The site on this bacterial TetR-family transcriptional regulator poses a mixed chemical problem: its mostly helical surface sets aromatic side chains among acidic and basic ones, so a binder has to cover greasy patches without burying charges unpaired. The binder here is a nanobody. All structures and binding outcomes below are computed, and none has been checked by experiment.

Target sequence: MASGSYEITDKRILESGKKLFLKNGYERTNLRDLCRAAGVTTGAFYRHFEDKASLFTALVEEAANGLLAKFDRAEEECFDFIGAGNTEEVWRVSSETITAFIHYIYAHFEEFKLILCCSGGTKYSDYIDWLVERELRSTYRMFDLLDQKSVPYHRIAGQELHMILHAYYACLFETVLHDFSREEALDSARSLSEFFSAGWRKILRI

Starting nanobody: DVQLQASGGGSVQAGGSLRLSCVASQNINRLFSMGWYRQVPGSQRERVALIFYRGTDYAGSVEGRFTISRDNAKNSIYLQMNNLKPEDSAVYYCRADDFRDYWGQGTQVTVSS

The two are predicted to dock like this:
Amino acid sequence: MASGSYEITDKRILESGKKLFLKNGYERTNLRDLCRAAGVTTGAFYRHFEDKASLFTALVEEAANGLLAKFDRAEEECFDFIGAGNTEEVWRVSSETITAFIHYIYAHFEEFKLILCCSGGTKYSDYIDWLVERELRSTYRMFDLLDQKSVPYHRIAGQELHMILHAYYACLFETVLHDFSREEALDSARSLSEFFSAGWRKILRI
Amino acid sequence: DVQLQASGGGSVQAGGSLRLSCVASQNINRLFSMGWYRQVPGSQRERVALIFYRGTDYAGSVEGRFTISRDNAKNSIYLQMNNLKPEDSAVYYCRADDFRDYWGQGTQVTVSS
Repeated sequence: MASGSYEITDKRILESGKKLFLKNGYERTNLRDLCRAAGVTTGAFYRHFEDKASLFTALVEEAANGLLAKFDRAEEECFDFIGAGNTEEVWRVSSETITAFIHYIYAHFEEFKLILCCSGGTKYSDYIDWLVERELRSTYRMFDLLDQKSVPYHRIAGQELHMILHAYYACLFETVLHDFSREEALDSARSLSEFFSAGWRKILRI
Repeated sequence: DVQLQASGGGSVQAGGSLRLSCVASQNINRLFSMGWYRQVPGSQRERVALIFYRGTDYAGSVEGRFTISRDNAKNSIYLQMNNLKPEDSAVYYCRADDFRDYWGQGTQVTVSS
């Protein structure tokens, strides 16, 4: 019974935070207004969350980290194929990965809207840059594996690699920024996959 | 920079338990995640468990046997490893994620059959 009251209060704070952050953005959402909309005191709020930033984190972290987990799984699969001498399979994994990303993003659409559009003032305002830096590190690890396996490729400068990776994710997240339907996003993902695969094959010569 | 100090490794018989600890040099609530990875010589490090502000994530091979937890007051995370198997033998590394990867020194876990 007491835990049920805690759970009800927790849910009301989460719902109020999500609604107001989507409407006004993180920075413009006042904690007192959030608590008033949730029907709780600021004291009750602090029993559930350390601060407003912690509430924002609680709303989005599952979605944000779930996409990273899909990235990590795809990376592992690509490394396994290269290790086994099946370098061409990397392109199939890449195509399947962008489709899986779209399905995941649209299962968590409001959370990604928060991350991409409403996160100014939080650590999530740099989320795209975080993905780009993660893939950049992954790409260098892939180059090391190709070197170990004596697979020929053309290594490009880190700044060029960063620019192209940023462009890829920026294009992908246009679907959320402009409220594409799921079907429009899937169509876009197929076009993006074809475009970037051809470019990568050309500049990496693999 | 985040400094990480891992401890708690050792040798146990199969079916036994161990608990790993990792102390961070700064407030762990500011990190995107912390977690445990493990490495067998000749292989890449593999994810074992991650902990977030309210969530956790486990590798399938350890789910149900391992439990990650944290103590914010001590800036620490823990990995409770139960029903240990010989294939869990590895060097275990604590990791913190704050746009950059920070790694602790490894601690050896050895499980005898």

Numbering is sequential along each chain, with no antibody scheme. Every substitution is in the nanobody and is compared with the baseline, the best design so far.

## Step 1: Tyr53

Aspartate in place of Tyr53 is predicted to bind far worse. This CDR2 tyrosine lies against the target's Ser54, Thr57 and Ala58, with a backbone hydrogen bond to Glu61. The variant cannot be placed reliably, plausibly because aspartate removes the ring and brings negative charge near Glu61.

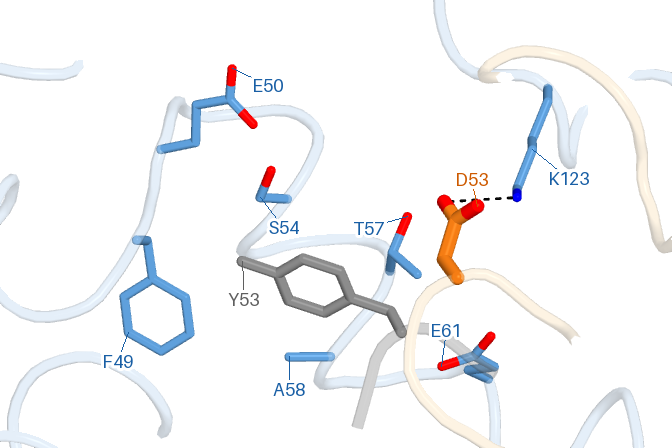
Aspartate (orange) in place of Tyr53 (gray), with target residues in blue, including Ser54, Thr57, Ala58 and Glu61. Each close-up shows one of several predicted models, with close polar atoms joined by dashes; the text follows the consensus of the predictions, so the two can differ.

## Step 2: Tyr53 and Asp101

With valine in place of Tyr53 and proline in place of Asp101, predicted binding is far weaker, and no dependable complex emerges. Asp101 in CDR3 only grazes target Arg137. Either the lost ring or proline's backbone constraint could be responsible.

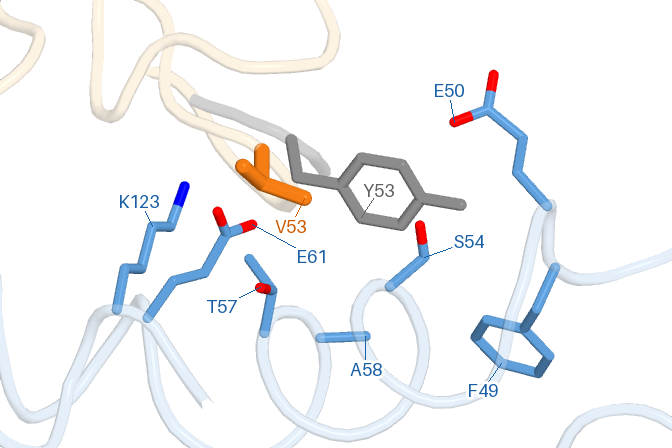
Valine in place of Tyr53, overlaid on the baseline pose, with target Ser54, Thr57 and Ala58.

## Step 3: Arg100

Glycine in place of Arg100 leaves predicted binding about the same and is not kept. This CDR3 arginine has no consistent partner and glycine just brushes target Arg137, so there seems little to lose.

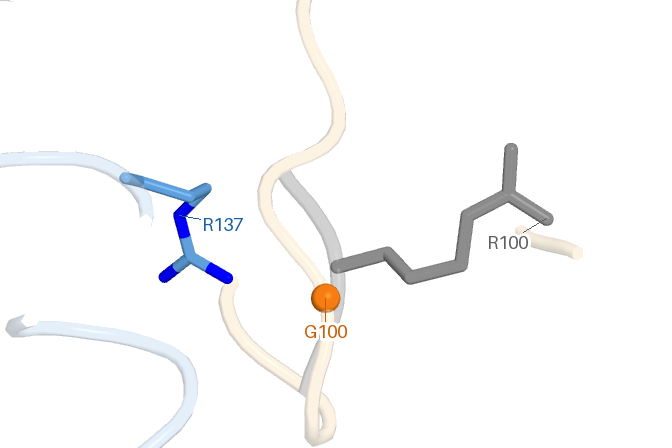
Glycine in place of Arg100, with target Arg137.

## Step 4: Tyr53 and Phe99

Phenylalanine in place of Tyr53, with tryptophan in place of Phe99, is expected to hurt badly. Phe99 in CDR3 rests on target Trp130 and has a backbone hydrogen bond to Arg137. The variant's placement is uncertain, and the missing hydroxyl at 53 cannot be separated from the added bulk at 99.

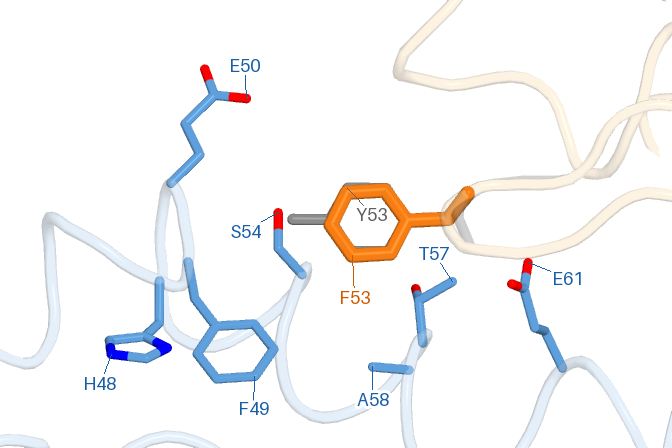
Phenylalanine in place of Tyr53, with target Glu50, Ser54, Thr57 and Ala58.

## Step 5: Tyr53

Alanine in place of Tyr53 is computed to be strongly unfavorable, leaving no convincing binding mode. Alanine adds no charge, which suggests that losing tyrosine's fit against the target helix is damaging enough by itself.

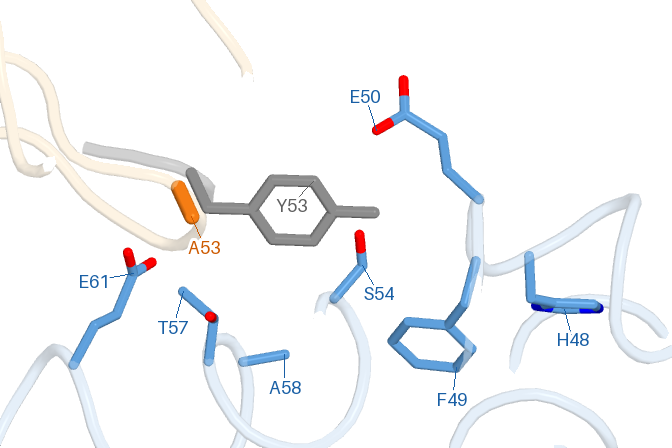
Alanine in place of Tyr53, overlaid on the baseline pose, with target Ser54, Thr57 and Ala58.

## Step 6: Phe32

Histidine in place of Phe32 is computed to be roughly neutral, so the baseline stays. In CDR1, phenylalanine touches target Lys123, Tyr124 and Trp130. Histidine keeps only Trp130 but hydrogen bonds to target Asn65, perhaps an even trade.

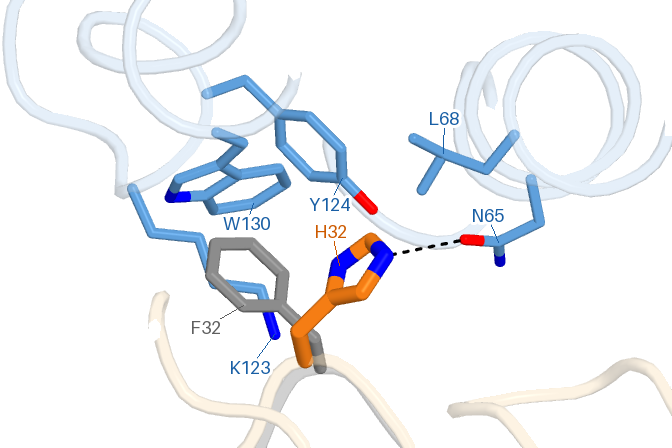
Histidine in place of Phe32, with target Asn65, Lys123, Tyr124 and Trp130.

## Step 7: Tyr53 and Asp97

Serine in place of Tyr53 plus glycine in place of Asp97 is far less likely to bind, by the model. Asp97 in CDR3 leans on target Trp130 and forms a salt bridge with Arg134. The pair strips side chains from two separate patches, which may be why no reliable arrangement appears.

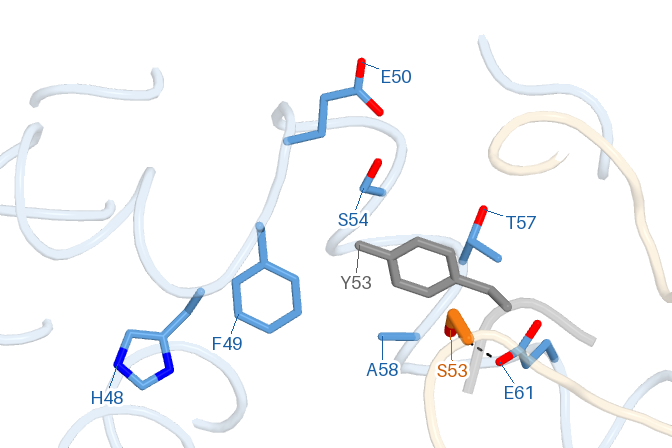
Serine in place of Tyr53, with target Ser54, Thr57 and Ala58.

## Step 8: Phe52

Histidine in place of Phe52 is predicted to bind much worse. This CDR2 phenylalanine sits against target Asn65. A smaller, more polar ring may pack less well or support the loop poorly, though the variant's geometry is too uncertain to tell.

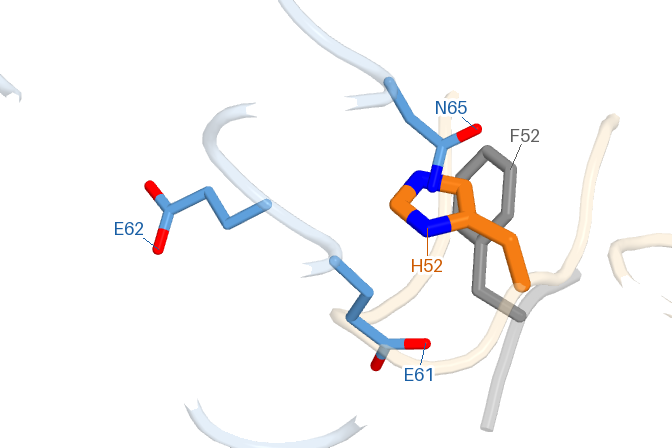
Histidine in place of Phe52, overlaid on the baseline pose, with target Glu61, Glu62 and Asn65.

## Step 9: Gly55

With serine in place of Gly55, predicted binding is weaker. The CDR2 glycine's backbone hydrogen bond to target Glu61 gives way to a marginal touch. The loop may need a conformation that glycine adopts more easily.

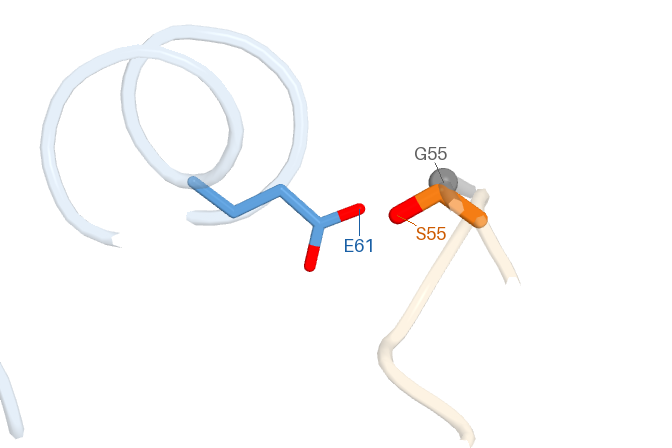
Serine in place of Gly55, with target Glu61.

## Step 10: Phe99

Methionine in place of Phe99 is predicted to bind better and joins the baseline. It keeps the packing against target Trp130 and adds Asp129, although the backbone hydrogen bond to Arg137 goes. A flexible hydrophobic chain may follow this helix better than a rigid ring. Elsewhere, the nanobody's framework Asn72 gains a hydrogen bond to target Glu50.

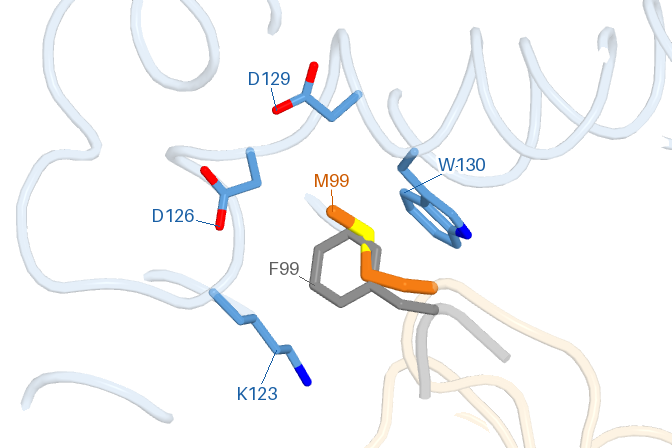
Methionine in place of Phe99, with target Asp129 and Trp130.

## Step 11: Phe32

Isoleucine in place of Phe32 makes little difference to predicted binding and is not carried forward here. It retains target Trp130 but gives up Lys123 and Tyr124, while nanobody Asp97 loses its hydrogen bond and packing with Trp130. The contacts do not explain why these losses cost so little.

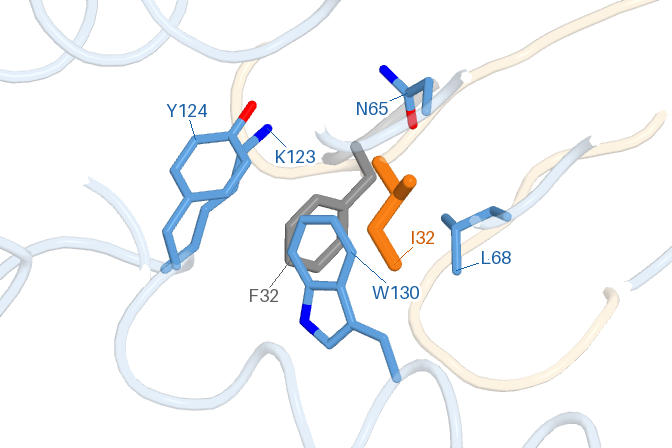
Isoleucine in place of Phe32, with target Lys123, Tyr124 and Trp130.

## Step 12: Arg54

Asparagine in place of Arg54 is expected to hurt severely. This CDR2 arginine forms a salt bridge with target Asp10, hydrogen bonds to the His48 backbone, lies against Phe49 and has a backbone hydrogen bond to Glu61. Short, neutral asparagine probably cannot span that network, and the model finds no trustworthy pose.

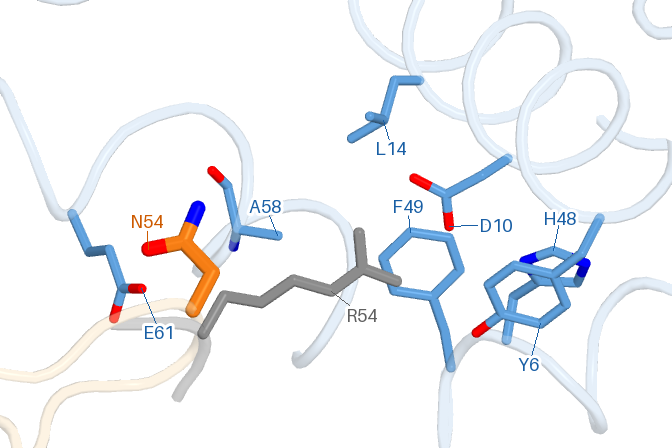
Asparagine in place of Arg54, overlaid on the baseline pose, with target Asp10, His48 and Phe49.

## Step 13: Arg100

With leucine in place of Arg100, predicted binding is essentially unchanged, and the baseline stands. Arg100 now has a salt bridge with target Glu133, whereas leucine merely skims Glu133 and Arg137. That bridge appears to be worth little, as is common when water competes for the charges.

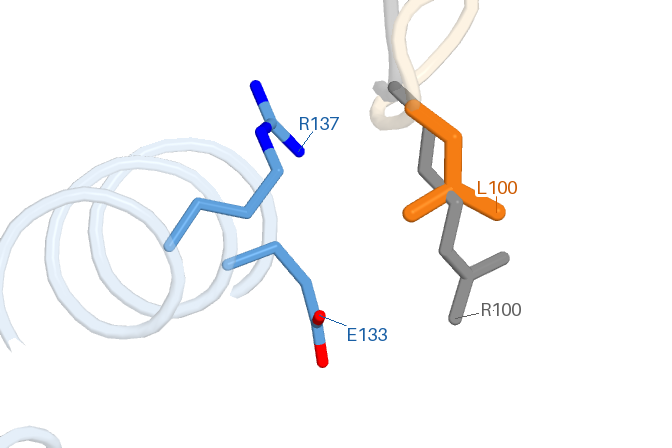
Leucine in place of Arg100, with target Glu133 and Arg137.

## Step 14: Ser33 and Asp101

Glutamate in place of both Ser33 and Asp101 is computed to be favorable, and both substitutions enter the baseline. Ser33 in CDR1 has no regular partner, but Glu33 reaches target Trp130 and forms a salt bridge with Arg134. Glu101 settles against target Arg137, which aspartate hardly reaches.

Nanobody Asp97 also gains a salt bridge to Arg137, although nanobody Arg95 now sits near that same positive charge. Longer acidic side chains seem to suit this basic patch, but neither substitution can be credited alone.

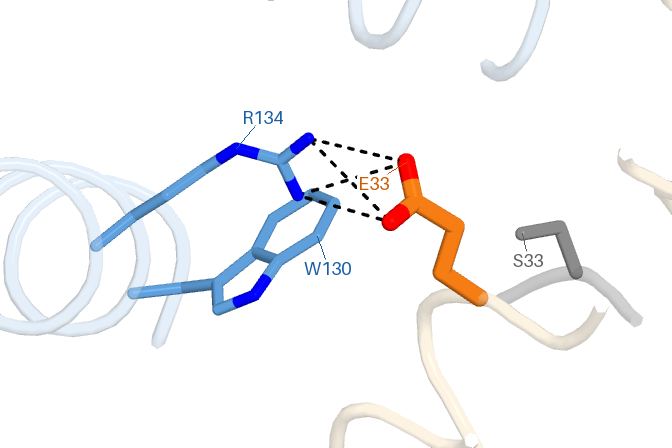
Glutamate in place of Ser33, with target Trp130 and Arg134.

## Step 15: Leu31

Glutamine in place of Leu31 is expected neither to help nor to hurt, and is dropped. Either residue at this CDR1 position makes a backbone hydrogen bond to target Lys123, so the side chain probably matters little.

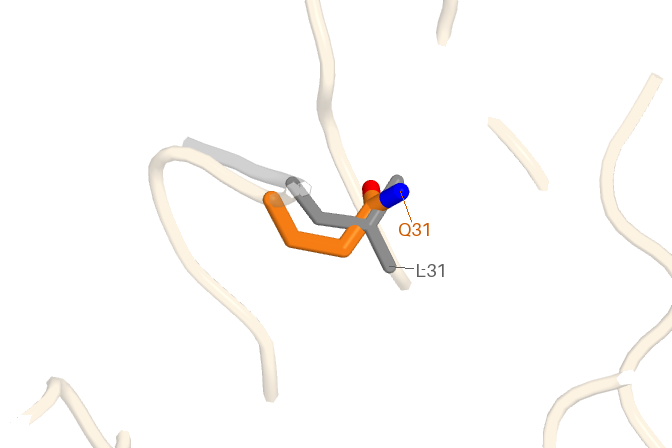
Glutamine in place of Leu31, with no target residue near enough to draw.

## Step 16: Tyr53 and Met99

Proline in place of Tyr53 with phenylalanine in place of Met99 is predicted to bind far worse, with no well-defined complex. Tyr53 by now also hydrogen bonds to the backbone of target Glu50. Since the starting design accommodates Phe99, suspicion falls mainly on proline, which removes both the aromatic ring and the backbone NH.

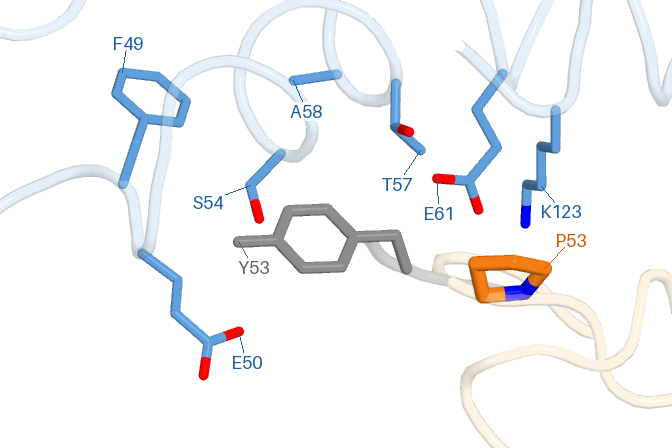
Proline in place of Tyr53, with target Glu50, Ser54 and Glu61.

## Step 17: Asp97 and Met99

Threonine in place of Asp97 with phenylalanine in place of Met99 is much less likely to bind, by the model. Asp97 pairs with target Arg134 and Arg137 and hydrogen bonds to Trp130, while Met99 covers Asp129 and Trp130. Losing the charge is a plausible cause, but the variant has no reliable placement and the reversion at 99 may contribute.

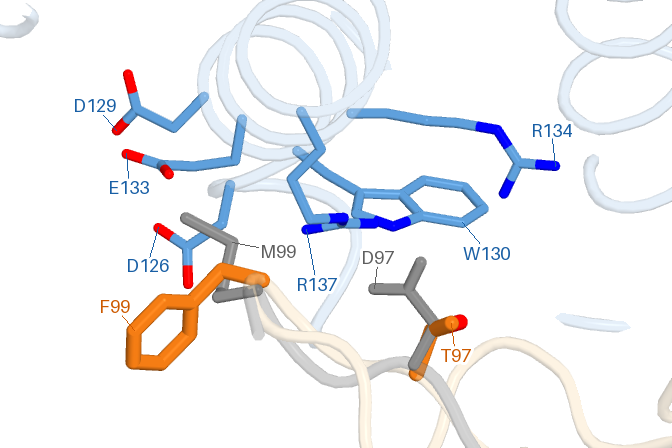
Threonine in place of Asp97 and phenylalanine in place of Met99, overlaid on the baseline pose, with target Trp130, Arg134 and Arg137.

## Step 18: Phe32

With isoleucine in place of Phe32, predicted binding is stronger, and the substitution is kept. Isoleucine again holds only target Trp130, giving up Lys123 and Tyr124. Nanobody Met99 gains packing against target Glu133, while Asp97 loses its Trp130 contacts and Tyr53 its bond to target Glu50.

The same substitution is neutral in step 11, so its benefit may depend on the two glutamates added since. The contacts alone do not settle why.

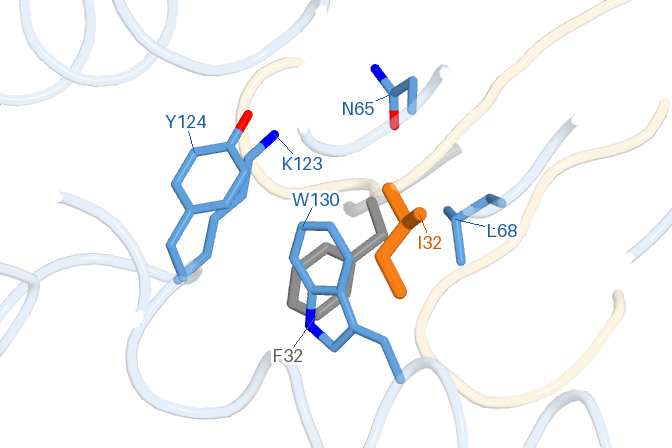
Isoleucine in place of Phe32, with target Asn65, Leu68, Lys123, Tyr124 and Trp130.

## What this target wants

The best design is the one from step 18. It carries Ile32, Glu33, Met99 and Glu101, and is predicted to bind far better than the start, with a confidently modelled interface.

Final nanobody: DVQLQASGGGSVQAGGSLRLSCVASQNINRLIEMGWYRQVPGSQRERVALIFYRGTDYAGSVEGRFTISRDNAKNSIYLQMNNLKPEDSAVYYCRADDMREYWGQGTQVTVSS

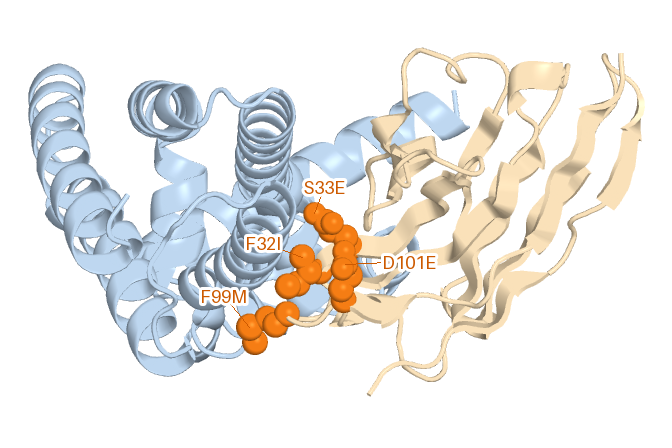
The final complex, with the target pale blue, the nanobody pale orange and the substituted side chains as orange spheres.

The predictions favor an intact CDR2: phenylalanine at 52 against target Asn65, tyrosine at 53 across Ser54, Thr57 and Ala58, arginine at 54 reaching Asp10, and glycine at 55 for the backbone bond to Glu61.

Around target Trp130, they favor nonaromatic hydrophobic side chains: methionine at 99 and, in the final context, isoleucine at 32. Facing target Arg134 and Arg137, they favor acids at nanobody positions 33, 97 and 101, though that evidence comes from paired substitutions. Nanobody positions 31 and 100 tolerate the replacements tried.

By the same predictions, avoid shrinking the nanobody's Tyr53, making Phe52 more polar, trading Arg54 for a short neutral residue or giving Gly55 a side chain, and be wary of removing the charge at Asp97.